The target is alpha-galactosidase from a flowering plant (Mesangiospermae).

Target sequence, possibly a single domain: MTKETVEILTNKEVIAVNQDPLGVQAKKVRMEGDLEIWAGPLSGYRTAVVLLNRAKMGEPTTIIANWDDLAIPPNMLMEARDLWKHETLKEPIQDKLNVNVGPHSCRMFILTPILPVA

Starting nanobody, numbered sequentially: QVQLVESGGGLVQAGGSLRLSCAASESLSSFRAMGWFRQAPGPEREFVATILLDSGSTYYRNSVKGRFTISRDNAKNTVYLQMNNMKPEDTAVYYCAALLKGGRYDLSGGAYWGQGTQVTVSS

A model of the two together, with the target as the first chain:
Amino acid sequence: MTKETVEILTNKEVIAVNQDPLGVQAKKVRMEGDLEIWAGPLSGYRTAVVLLNRAKMGEPTTIIANWDDLAIPPNMLMEARDLWKHETLKEPIQDKLNVNVGPHSCRMFILTPILPVA
Amino acid sequence: QVQLVESGGGLVQAGGSLRLSCAASESLSSFRAMGWFRQAPGPEREFVATILLDSGSTYYRNSVKGRFTISRDNAKNTVYLQMNNMKPEDTAVYYCAALLKGGRYDLSGGAYWGQGTQVTVSS
């Protein structure tokens, strides 16, 4: 499977997030060079996050999405589902999502609060 | 229908301690998580502490780490928040919250709140 095919699949996943009952599209919330963070709310106070490395080549680069970038309240405890690997991270995360992303690649997560946010 | 009843709030001097209790109407094994939130004068409730009821793992807001401890008593269906070395900025209404196993708050009605208990820390 080529890197262009991965980009096409990424677009389909962005479209699927957009079809959530909440009806809110993901937005680019941060861009630094070839690195992009896209995020949007989902039903149930969840947050979809896409971490994109647009570099054509090179080493994987760490992308950090802070809760501030994602409009998640500070210190909020979130369960992270990695949609690329089809697995849930073993431990909940707090304050930031920290991911290595290879060139011409993306990673996608669904963040779900462990307790309600009022 | 789950009910959560908070108790233990009150007035305390800075540097003092209080222990909050949250009694649940069901066994704690029914819940994925329980925890505490607080609302100071202002618009929003803020996270304070969570306990995951299967593993016993605990998580805290950074500003309360080392001062507050969340714990549980399964026999009494009760979760506690021990608040030590209290500061004026801890003044708030404290709310207990619980999430049923398999529930998602706002999607399936599996999340519950208590009525709140006032905590006031005087200088």

Every structure and binding effect here is computed rather than measured.

## Step 1: Position 59

Q: Is Tyr59Gly, in the binder's CDR2, worth making?

A: Probably not; binding is predicted to fall sharply. Tyr59 rests against target Leu77 and Pro92 and hydrogen-bonds to Glu91. Glycine has no side chain for either job, which may explain why no reliable pose emerges. The starting design remains the current lead.

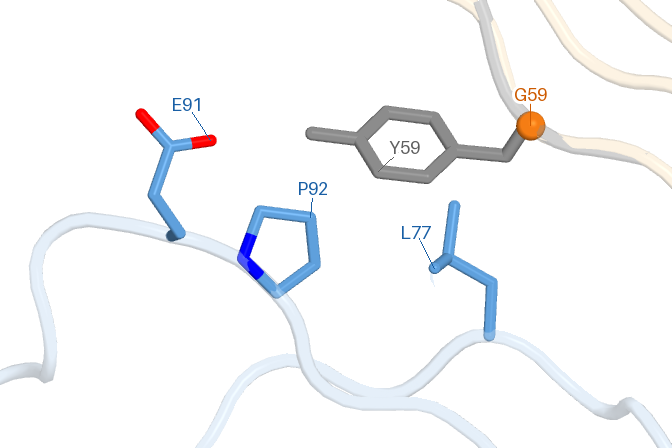
Tyr59Gly overlaid on the earlier pose, with the old side chain gray, the new residue orange, and target Leu77, Glu91 and Pro92 blue. Throughout, dashed lines are the polar contacts of just the one model drawn; the discussion ignores those that don't recur across predictions.

## Step 2: Position 50

Q: Plainly, does Thr50Ala in CDR2 help or harm binding?

A: It is predicted to help, and it joins the current lead. Threonine presses against target Leu77 and Leu115, whereas alanine only grazes them. A small nonpolar group may suit these leucines better than a branched one bearing a hydroxyl.

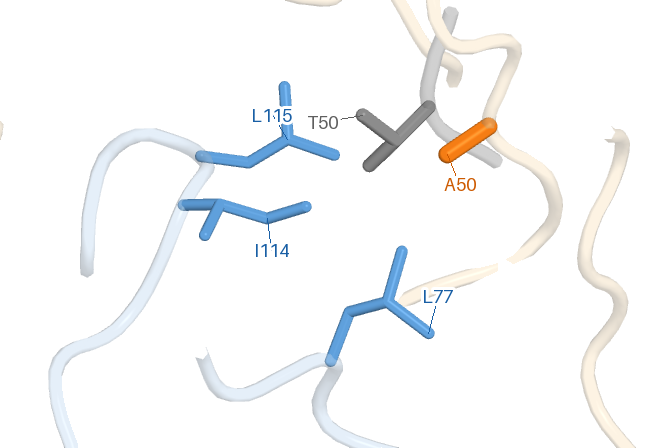
Thr50Ala beside target Leu77, Ile114 and Leu115.

## Step 3: Positions 32, 105 and 111

Q: Briefly, how does Arg32Leu + Tyr105Leu + Ala111Phe change binding?

A: It severely erodes predicted binding, leaving no trustworthy pose. In the current lead, CDR1's Arg32 forms a salt bridge with target Glu79. In CDR3, Tyr105 hydrogen-bonds to target Gly44's backbone and Ala111 meets target Pro116. Lost polar bonds or added bulk could be responsible.

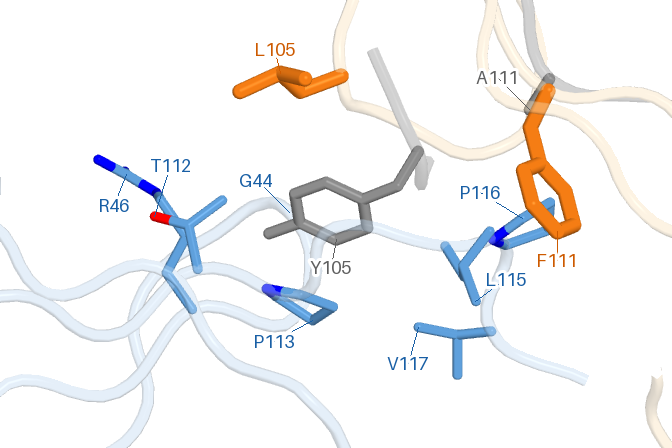
Tyr105Leu + Ala111Phe overlaid on the earlier pose, near target Gly44, Pro113 and Pro116.

## Step 4: Position 35

Q: Would I regret ordering Gly35Glu in CDR1?

A: Probably; modelled binding gets far worse, with no dependable pose. Gly35 lightly touches target Leu115, so glutamate likely forces bulk and charge into a tight, greasy spot.

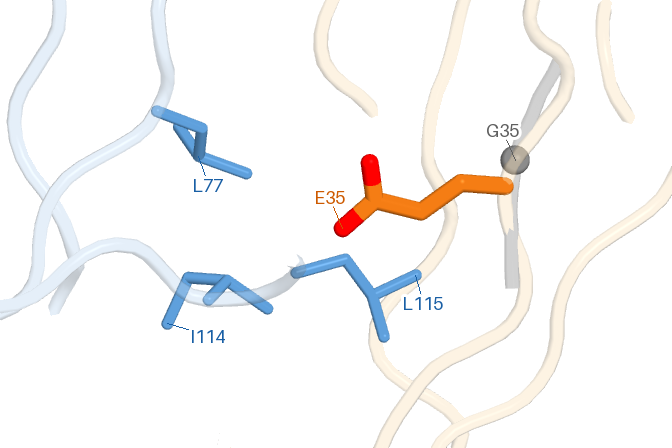
Gly35Glu near target Leu77, Ile114 and Leu115.

## Step 5: Positions 33, 57 and 99

Q: What is the likely effect of Ala33Trp + Ser57Tyr + Leu99Ile, one in each CDR?

A: A large predicted loss, with the binder's placement uncertain. Beforehand, Ala33 contacts target Leu115, Ser57 skims target Glu91, and Leu99 meets target Ile114. Crowding by tryptophan is plausible, but no substitution is tested alone.

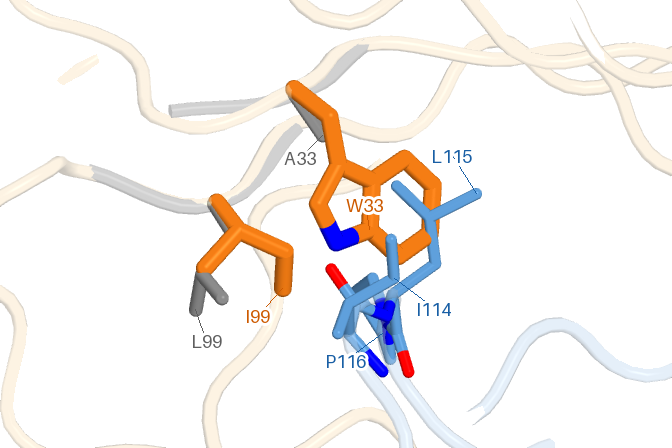
Ala33Trp + Leu99Ile overlaid on the earlier pose, beside target Ile114, Leu115 and Pro116.

## Step 6: Position 98

Q: True or false: Ala98Thr in CDR3 favors binding relative to the current lead?

A: True, by a large predicted margin, and it is carried forward. Alanine brushes target Pro116; threonine brushes Leu115 too. Binder Leu99 gains contact with both, and framework Phe37 reaches target Ala118, although two framework hydrogen bonds to the target disappear. The branched side chain may work by settling its neighbors.

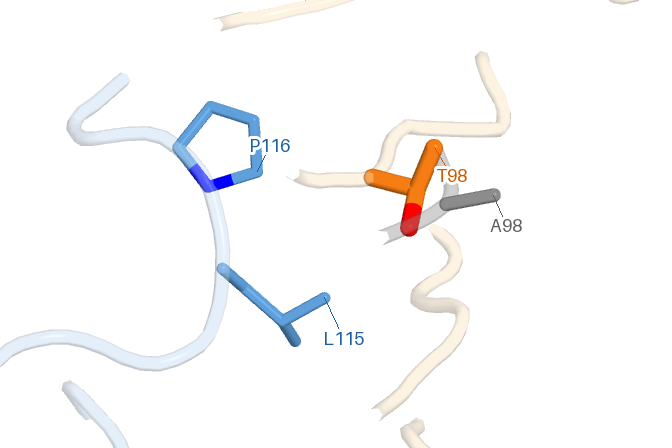
Ala98Thr beside target Leu115 and Pro116.

## Step 7: Positions 59, 99 and 107

Q: Is Tyr59Ala + Leu99Pro + Leu107Met worth a try?

A: Probably not; predicted binding drops steeply, and no clear pose remains. Tyr59 again loses its ring, while proline may distort CDR3 where Leu99 covers target Ile114 through Pro116. Leu107 normally touches target Tyr45. Their individual shares are unknown.

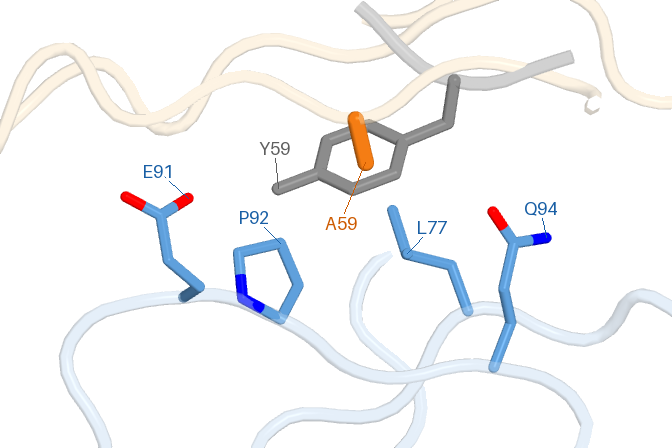
Tyr59Ala with target Leu77, Glu91, Pro92 and Gln94.

## Step 8: Position 32

Q: Does Arg32Lys help or harm?

A: Neither, really, in the prediction, so the current lead stands. Lysine loses arginine's contact with target Ile114 but keeps the salt bridge to Glu79, suggesting that either positive side chain serves.

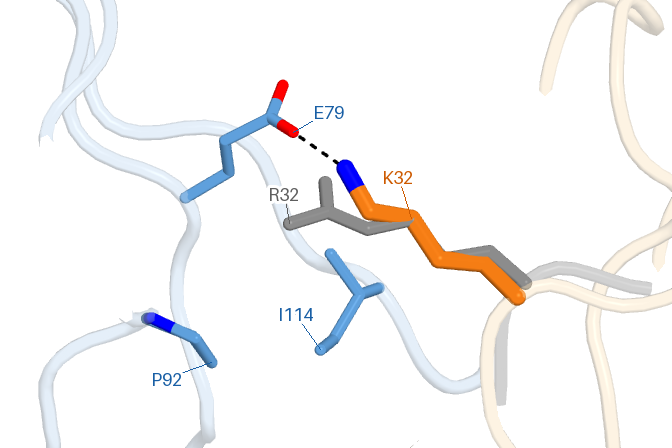
Arg32Lys with target Glu79, Pro92 and Ile114.

## Step 9: Positions 54, 98 and 111

Q: What does Asp54Gly + Thr98Ala + Ala111Ser do?

A: It greatly weakens computed binding. CDR2's position 54 has no lasting target contact either way, and Ser111 still meets target Pro116. The packing that binder Phe37 and Leu99 gained in step 6 vanishes, which points to the removal of Thr98.

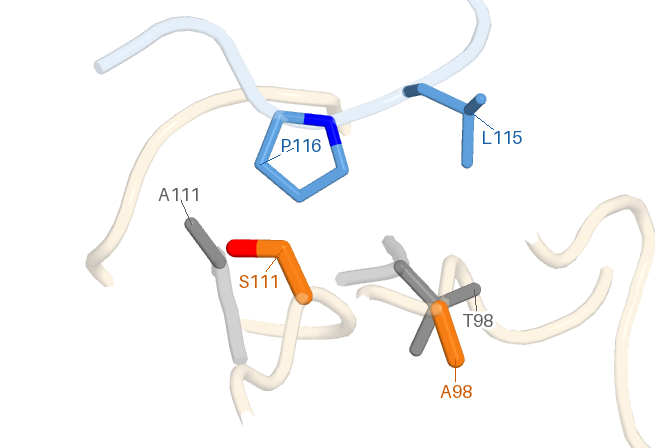
Thr98Ala + Ala111Ser beside target Leu115 and Pro116.

## Step 10: Position 103

Q: Is Gly103Ser in CDR3 an order I would regret?

A: Not really; expected binding is about the same. Neither residue steadily engages the target, and the current lead keeps glycine.

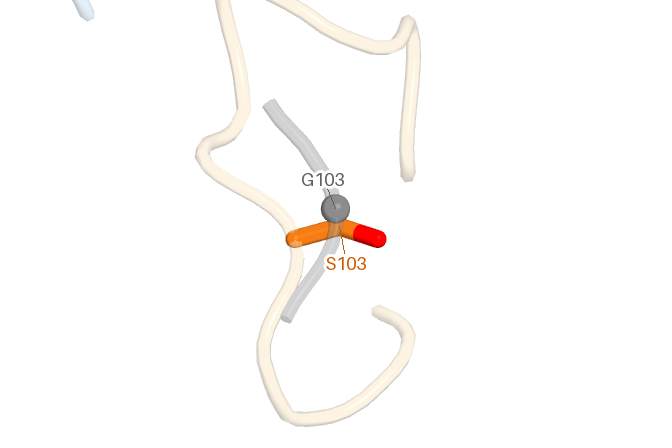
Gly103Ser, with no target residue near enough to draw.

## Step 11: Positions 32, 52 and 104

Q: What should we expect from Arg32Lys + Leu52Val + Arg104Asp?

A: A predicted gain, and all three enter the current lead. Lys32 keeps the bridge to target Glu79, CDR2's Val52 retains contact with target Pro92, and CDR3's position 104 still has no steady partner. Binder Ser55 and Ser57 replace Tyr59 in hydrogen-bonding to target Glu91. Lysine alone is neutral, so the other substitutions or the combination probably matter.

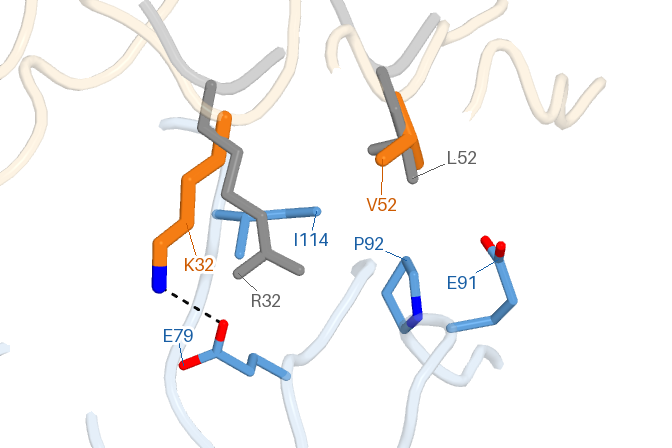
Arg32Lys + Leu52Val with target Glu79, Glu91, Pro92 and Ile114.

## Step 12: Positions 99, 105 and 106

Q: True or false: Leu99Phe + Tyr105Met + Asp106Arg, all in CDR3, favors binding?

A: False; it is predicted to disfavor it. Phe99 preserves leucine's contacts, but Met105 gives up tyrosine's packing and its hydrogen bond to target Val117's backbone. Arg106 loses aspartate's bond to target Gly44 and brings positive charge near target Arg46. Either of these last two substitutions could hurt.

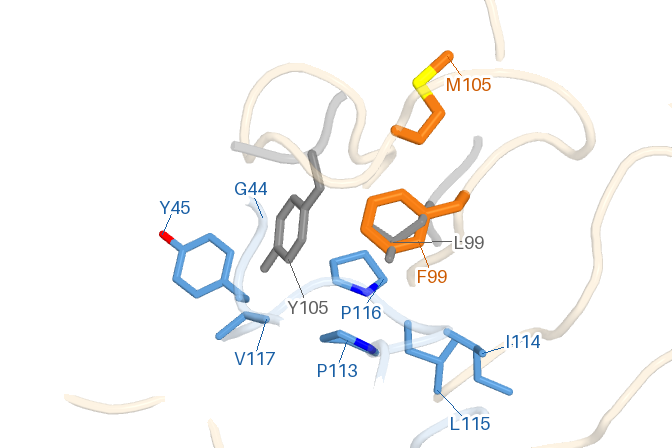
Leu99Phe + Tyr105Met near target Gly44, Tyr45 and Pro113 through Val117.

## Step 13: Positions 59, 111 and 112

Q: Would Tyr59Asn + Ala111Met + Tyr112Ser be worthwhile?

A: Probably not; a steep fall is predicted, without a credible pose. Asparagine likely cannot span target Leu77, Pro92 and Gln94 as Tyr59 does. Binder Ala111 and, faintly, Tyr112 touch target Pro116, so those CDR3 changes may contribute.

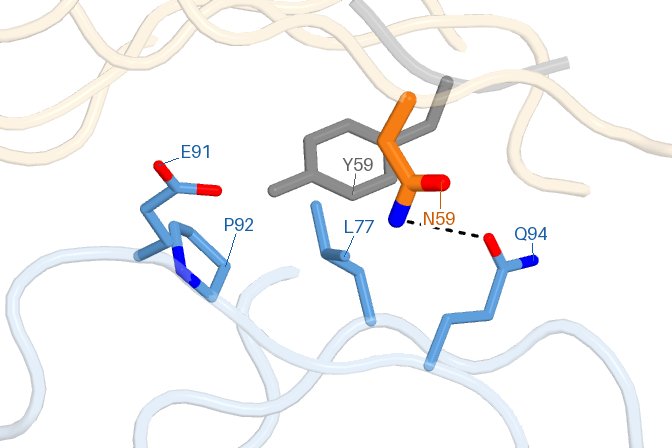
Tyr59Asn with target Leu77, Glu91, Pro92 and Gln94.

## Step 14: Positions 32, 98 and 105

Q: Put simply, is Lys32Tyr + Thr98Met + Tyr105Leu helpful or harmful?

A: Very harmful to predicted binding, and the binder shifts position. Tyr32 trades the salt bridge for contacts with target Tyr45, Pro113 and Ile114. Met98 only grazes target Leu115, and Leu105 retains just target Tyr45. The new contacts apparently cannot replace the old.

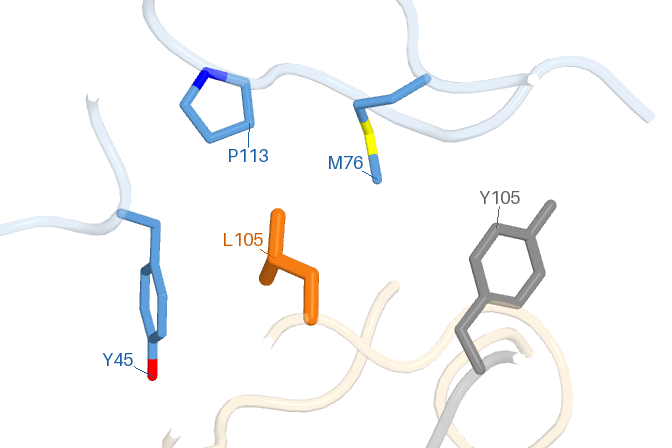
Tyr105Leu near target Tyr45, Met76 and Pro113, with the old binder overlaid on the new pose.

## Step 15: Position 50

Q: In short, how does Ala50Thr change binding?

A: It erodes modelled binding. Threonine regains fuller contact with target Leu77 and Leu115, but binder Lys32 loses target Ile114 and binder Tyr105 loses target Pro113. As step 2 suggests, extra bulk here may compromise the wider fit.

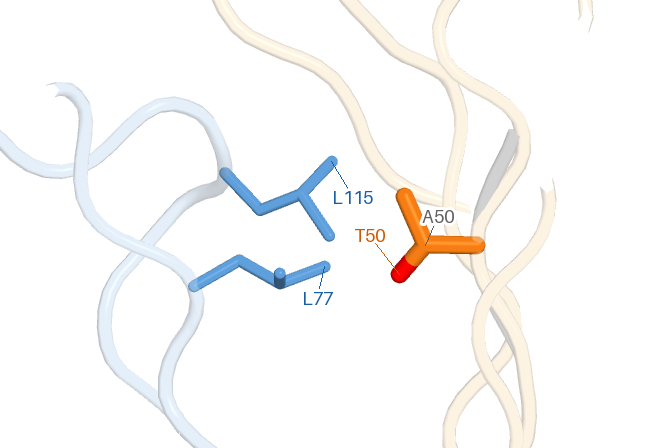
Ala50Thr beside target Leu77 and Leu115.

## Step 16: Position 106

Q: Would I regret choosing Asp106Glu?

A: Not really; predicted binding holds steady, and the current lead keeps aspartate. Both acids contact target Ser43 and hydrogen-bond to Gly44's backbone. The longer glutamate also reaches target Tyr45, without evident benefit.

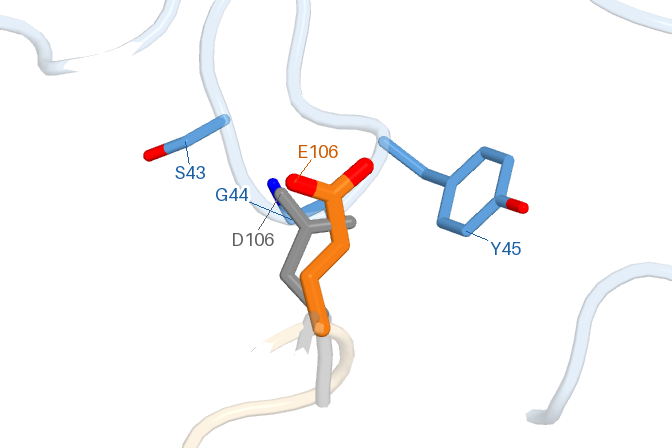
Asp106Glu with target Ser43, Gly44 and Tyr45.

## Step 17: Positions 33, 99 and 111

Q: What is the likely result of Ala33Pro + Leu99Met + Ala111Ile?

A: A large predicted loss, with no convincing pose. The original residues together cover target Ile114 through Pro116. Proline may strain CDR1 and isoleucine may crowd the interface, but these effects cannot be separated.

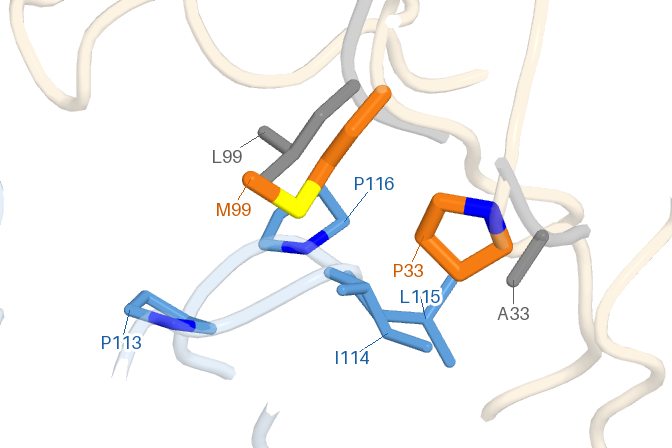
Ala33Pro + Leu99Met overlaid on the earlier pose, near target Pro113 through Pro116.

## What the target wants

The best design comes from step 11 and carries Arg32Lys + Thr50Ala + Leu52Val + Ala98Thr + Arg104Asp. It is predicted to bind far better than the start, through a confidently modelled interface.

Final sequence: QVQLVESGGGLVQAGGSLRLSCAASESLSSFKAMGWFRQAPGPEREFVAAIVLDSGSTYYRNSVKGRFTISRDNAKNTVYLQMNNMKPEDTAVYYCATLLKGGDYDLSGGAYWGQGTQVTVSS

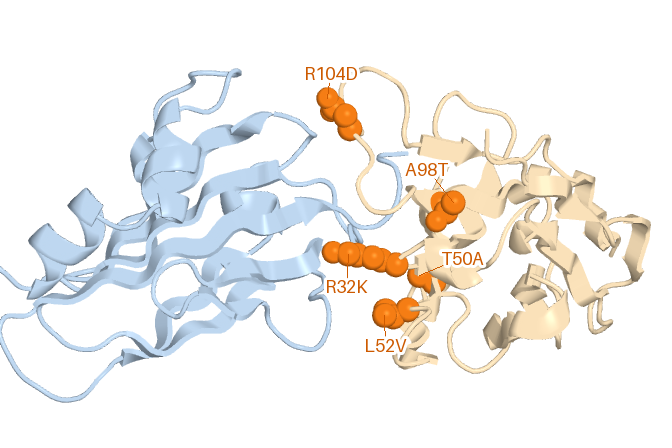
The final complex, with the target pale blue, the binder pale orange and substituted side chains as orange spheres.

The predictions favor a close nonpolar fit around target Ile114 through Ala118, supplied by binder Ala33, Phe37, Ala97, Leu99, Ala111 and Trp113. Beside that patch, they prefer threonine to alanine at binder position 98 and the reverse at 50.

Around this core, they favor a positive charge at binder position 32 for target Glu79, tyrosines at 59 and 105 for both packing and hydrogen bonding, and either acid at 106 for target Gly44's backbone. Binder Ser55 and Ser57 offer hydrogen bonds to target Glu91.

They argue against stripping away binder Tyr59 or putting glutamate at 35. More tentatively, since these changes appear only in combinations, they discourage enlarging binder Ala33 or Ala111, replacing Tyr105, removing the charge at 32, or placing arginine at 106.